Mutating a minibinder against a plastocyanin-like domain

The target is a plastocyanin-like domain-containing protein from Gammaproteobacteria, possibly just one domain of it.

Target sequence: MNHDMNHDMEMNHDMHMNHDMNMDQSMMNGRAGYGSEQPIHHHASEFGPQVDMRSESPQNGLDDPGIGLRNHQGLYNRRVLTYADIKNLYQTIDQREPEREIQLHLTGNMHRYMWSMNGIPFADAEPLQMAYGERLRITLVNDTMMTHPIHLHGLWSELETGEPGKIPRKHTVIVQPGKKISYLVTADARGNWAYHCHLLYHMMGMFREVVVS

The starting design is a helical minibinder of 93 residues: GPSYMDVLRAAAEVAILFLMFYEDRVWDELEELNAVLQQAAMNKETRAESLKKAIDILQRAFDRAGIQDESHREASLEGIARLRKLYAQVAAQ

The two are predicted to dock like this:
Amino acid sequence: MNHDMNHDMEMNHDMHMNHDMNMDQSMMNGRAGYGSEQPIHHHASEFGPQVDMRSESPQNGLDDPGIGLRNHQGLYNRRVLTYADIKNLYQTIDQREPEREIQLHLTGNMHRYMWSMNGIPFADAEPLQMAYGERLRITLVNDTMMTHPIHLHGLWSELETGEPGKIPRKHTVIVQPGKKISYLVTADARGNWAYHCHLLYHMMGMFREVVVS
Amino acid sequence: GPSYMDVLRAAAEVAILFLMFYEDRVWDELEELNAVLQQAAMNKETRAESLKKAIDILQRAFDRAGIQDESHREASLEGIARLRKLYAQVAAQ
């Protein structure tokens, strides 16, 4: 039984998914791209009625395949493919280490249907600034009881699976409840980009403008 | 008893698997689903109709995704089946 496991899937991963991917890429798993090393910091803005939960020690979410798949390992005694198993078909283009890291908490109040980032809804938030051409890490921390698919427009989200040379490129990054996930972004398109939870009624508050200038 | 909001939540949960592993194959379906789930969340008068559409979109996404992984395929089928059953149960109330 194995809990460590993660696809652009059938185009990019059928051959890798059909054999034991080698977690495989082994000694690189704990590197800078494999989960943030920054301590978890809860901003003062998370401490109010708009936020009903905070994760103090979130585990890396790469091995959490999510609702619907979690029980397949236990019920069927089989290896479930997870984010940890995904890799790109192609060599990573931008191989720079990230220059900085943004830790961004997904927050809300389930009872009040209030959604925010860092406890601040979009209406009250400042844009996230990126310098054109910079490579940075974003670490998402899901301080809620709901799964959030996070979508950054205009730029690729390169999921830090521990794979050293074929980092998968994603449109959305899923963060399971109480987990953290990190990814790398090269800010290679100037403009103002939407950045939000892809669950629609969450987007009114769980949303940021990203400015690449 | 269950409500159409429970159906909405279940539909979103099925969508997570596709977003997580198969977005490159069915992005258009996922965007269409996103719009339909927003309509279901915001408009009580068309909620049942919107959720029926959401189920059809998820079925189309499944048919187009070409899922080969045994667990992903089974979980998708189970999720859609459970969603259809839940919808029928709520619609019969």

The site on the target spans helices, strands and loops. It offers hydrophobic surface around L69, L81 and Y83, at P149 and I174, and along L199, L200, Y201 and M203. Its polar residues include H72, R78, K170, T172 and H198. The binder meets it with helix 1, helix 3 and the loop leading into helix 3.

All structures and binding outcomes here are computed, and none is measured. Each round mutates the parent, meaning the best design so far.

1. The round tests A15->Q in helix 1, where the alanine has no steady target contact. Scoring against the target places its predicted binding above the parent's. Q15 only grazes target L199, but neighboring binder I16 now packs against that leucine, so the benefit may be indirect. The mutation is carried forward.

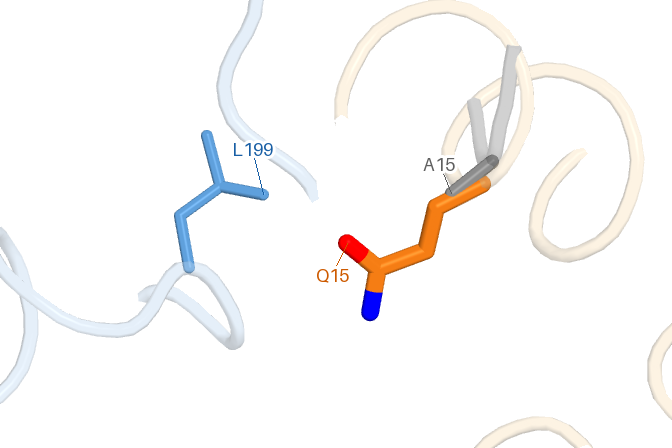
A15->Q beside target L199, with the old side chain in gray, the new one in orange and the target in blue. The close-ups each come from a single predicted structure, whose polar contacts are dashed; only those that persist from model to model count as bonds in the text.

2. A12->L and M20->L both fall in helix 1. A12 brushes target L199, while M20 lies against target P65, Y83 and I174 and hydrogen-bonds to K170 through its own backbone. Following these mutations, the modelled complex shows greatly impaired binding. L12 still only brushes L199, L20 keeps all but the P65 contact, and binder I16 loses target I174. A branched leucine may fit less well than flexible methionine, though neither mutation is isolated.

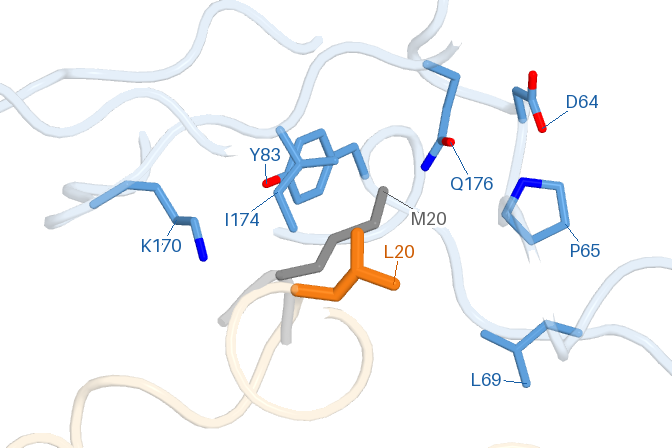
M20->L among target P65, Y83, K170 and I174.

3. A12->S is paired with Q38->W, further along helix 1. A12 lightly touches target L199, and Q38 rests on target L200. The model estimates that the pair boosts binding. S12 skims target L199 and L200, while W38 covers L200 and reaches M203. Hydrogen bonds appear from binder L19 to target T172 and from binder D69 to target L81, although binder M20 leaves target P65. A broad aromatic ring plausibly suits this hydrophobic patch, but the credit belongs to the pair, and both join the parent.

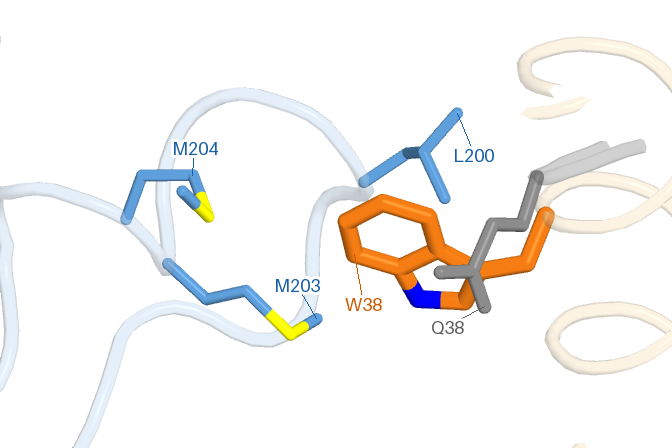
Q38->W with target L200, M203 and M204.

4. D69->F changes a loop residue that packs against target L81 and hydrogen-bonds to its backbone. Predicted binding falls below the parent's. F69 keeps the packing but cannot make that bond, and binder S71 loses its hydrogen bonds to target H72 and R78. New bonds nearby apparently do not make up for the disturbed polar network.

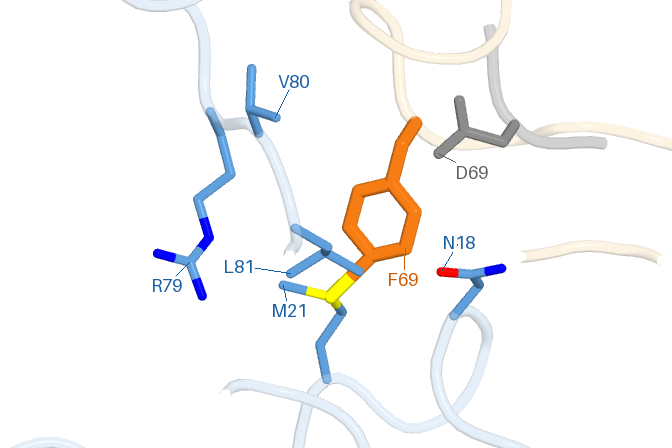
D69->F near target R79, V80 and L81.

5. D24->Q comes with D69->V. D24, in helix 1, has no steady target partner, and D69 bonds to the backbone of target L81. After these mutations, the complex shows much weaker computed binding. Q24 reaches target M5 and the R169 backbone, while V69 touches target M11 and L81 without the hydrogen bond. Losing the loop aspartate may again be costly, though Q24 could contribute despite its added contacts.

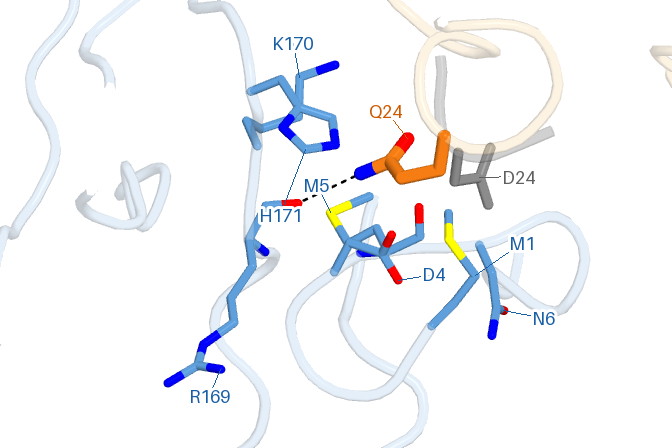
D24->Q near target M5, R169 and K170.

6. E74->Y replaces a helix 3 glutamate that forms a salt bridge with target R78. The model estimates that this diminishes binding. Y74 leans on target H72, the bridge is gone, and binder S71 also loses its bond to R78. Aromatic packing seems a poor substitute for a negative charge beside this arginine.

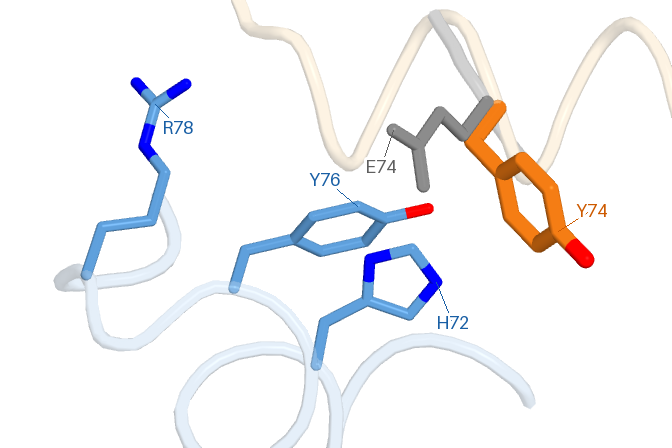
E74->Y with target H72, Y76 and R78.

7. E78->Y alters a helix 3 residue with no lasting target contact. Scoring puts its predicted binding about level with the parent's. The tyrosine finds no steady partner either, which probably explains the indifference. The parent stays.

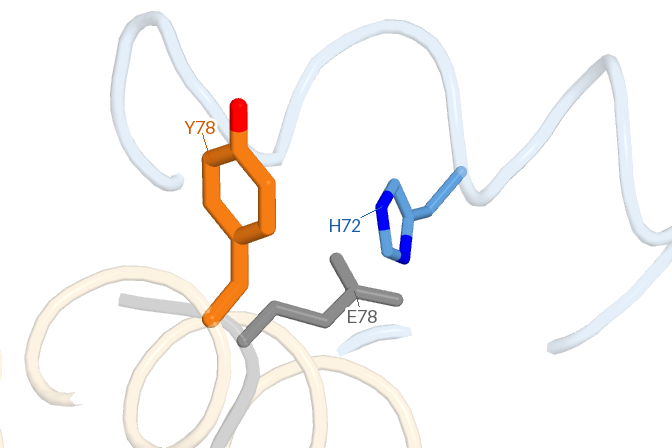
E78->Y near target H72.

8. L19->S shortens a helix 1 residue that packs against target P149 and H198 and whose backbone bonds to target K170 and T172. Following the mutation, modelled binding is impaired. S19 preserves both backbone bonds but loses the packing, which suggests that the hydrophobic side chain matters in its own right.

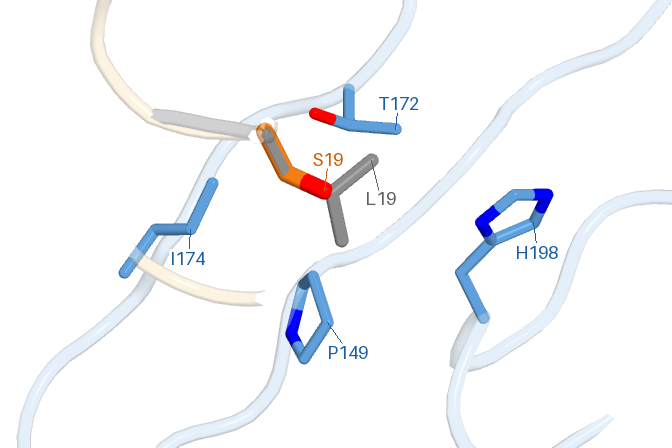
L19->S among target P149, T172, I174 and H198.

9. M20->V is combined with S71->Q. M20 sits against target Y83 and I174, while S71, in helix 3, hydrogen-bonds to target H72 and R78 and touches V80. The model estimates a large loss of binding. V20 keeps the methionine's partners, and Q71 rests on R78 without either hydrogen bond. Those lost bonds may be responsible, or valine may fill the space poorly. The round cannot separate the two.

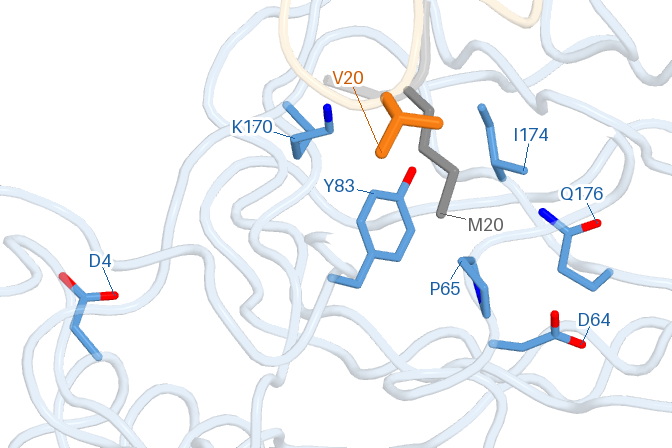
M20->V among target P65, Y83, K170 and I174.

10. E23->S and E74->L replace two glutamates. E23, in helix 1, forms a salt bridge with target K170 and hydrogen-bonds to the T172 side chain and the H171 and T172 backbone. E74 pairs with target R78. Predicted binding lands far below the parent's. S23 barely reaches target H171, L74 only skims target H72 and R78, and binder L19 loses its backbone bonds. Removing two charged anchors at once is the likely cause.

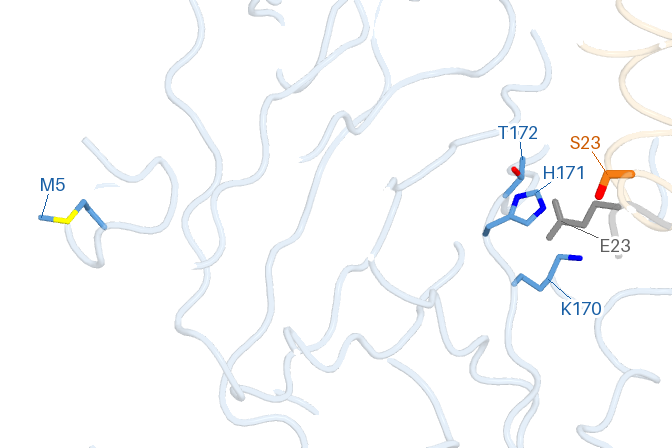
E23->S beside target K170, H171 and T172.

11. D69->N swaps the loop aspartate, bonded to the backbone of target L81, for its neutral amide. With this mutation, the complex shows weaker computed binding. N69 still packs against L81 but lacks the hydrogen bond. Since the shape hardly changes, the carboxylate itself appears to matter, consistent with the phenylalanine and valine variants.

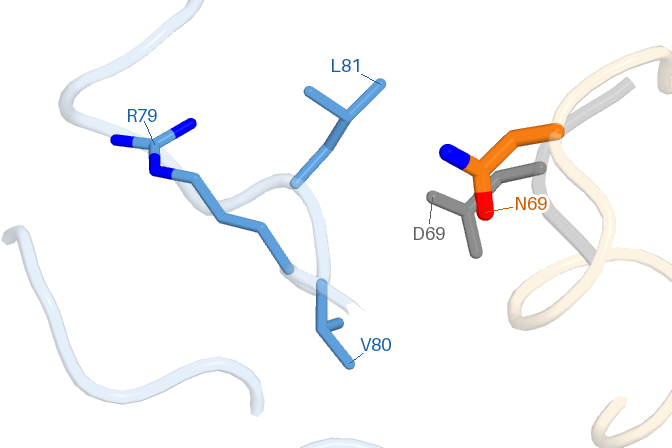
D69->N near target R79, V80 and L81.

12. E23->R accompanies E74->D. In the parent, E23 engages target K170, H171 and T172, and E74 bridges to target R78. The model estimates that the pair sharply diminishes binding. It cannot place the binder reliably, so no new contacts can be read. Repulsion between the new arginine and target K170 is a reasonable guess, and the shorter aspartate may also reach R78 less easily.

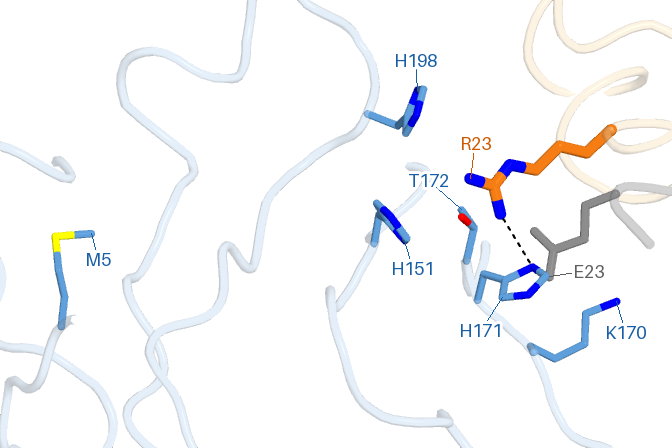
E23->R with target K170, H171 and T172.

13. L19->I puts an isomer in place of the leucine lying against target P149 and H198. Scoring places its expected binding below the parent's. I19 keeps P149 and packs against target T172 and I174, but gives up H198 and the backbone bond to T172. Taken with the serine result, this suggests the position needs leucine's shape as well as its hydrophobicity.

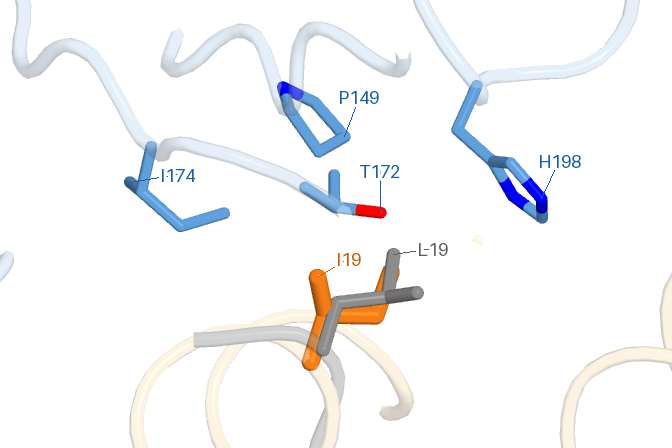
L19->I among target P149, T172, I174 and H198.

14. S12->D and S71->E introduce two acids. S12 grazes target L199 and L200, and S71 hydrogen-bonds to target H72 and R78. Following these mutations, modelled binding is essentially unchanged. D12 packs against both leucines and bonds to the L200 backbone. E71 keeps the H72 bond and forms a salt bridge with R78, but binder E70 loses its own bridge to that arginine. Gains and losses may cancel, and the parent stays.

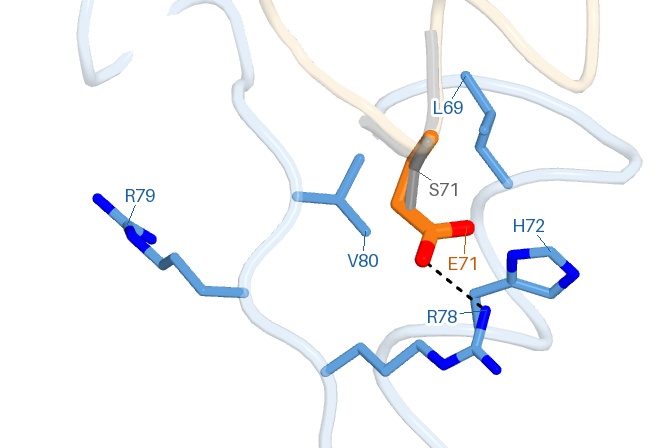
S71->E with target H72, R78 and V80.

15. N34->G removes a helix 1 side chain that hydrogen-bonds to target H198. The model estimates that this boosts binding. G34 scarcely touches target L200, but contacts shift along the helix. Binder L8 moves from target L200 to Y201, replacing binder M5 there, while binder S12 hydrogen-bonds to Y201 and binder I16 gains target P149. Glycine usually destabilizes helices and its own contacts do not explain the gain, but less bulk may let the helix settle better. The mutation is kept.

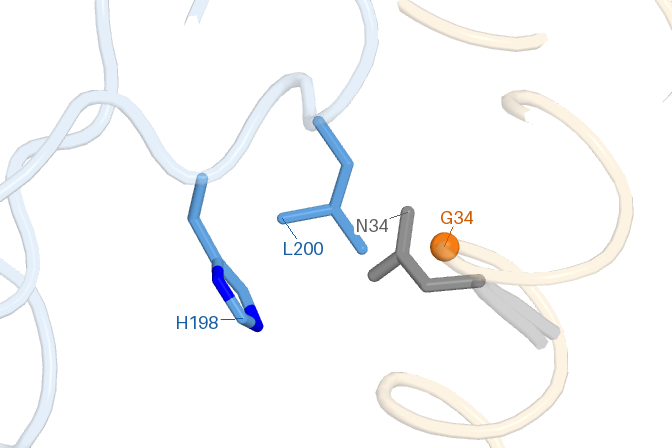
N34->G beside target H198 and L200.

The best design comes from round 15 and carries A12->S, A15->Q, N34->G and Q38->W. It is predicted to bind far better than the starting design, with a confidently modelled interface.

Final sequence: GPSYMDVLRAASEVQILFLMFYEDRVWDELEELGAVLWQAAMNKETRAESLKKAIDILQRAFDRAGIQDESHREASLEGIARLRKLYAQVAAQ

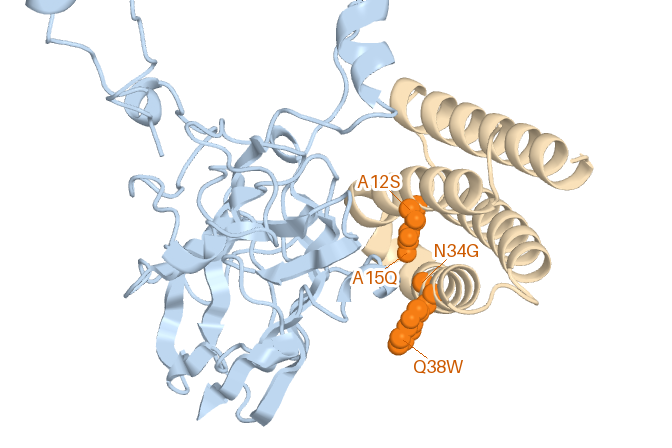
The final complex, with the target in pale blue, the binder in pale orange and side chains that differ from the start as orange spheres.

Against this target, the predictions favor a hydrophobic center flanked by acidic anchors. Binder I16, L17, L19, M20 and F21 cover the surface around target P149, I174, L69, Y83 and L81. Leucine is preferred at position 19, and methionine is the safer choice at 20, although it is only ever replaced alongside another mutation. Glutamates at 23 and 74 pair with target K170 and R78, and aspartate at 69 outperforms every replacement tried. Toward the target stretch from H198 to M203, the favored binder has glutamine at 15, glycine at 34, and tryptophan at 38 together with serine at 12.

The predictions argue against neutralizing or reversing the acidic anchors, shrinking or reshaping binder L19, and trading the polar contacts near target R78 and L81 for hydrophobic bulk.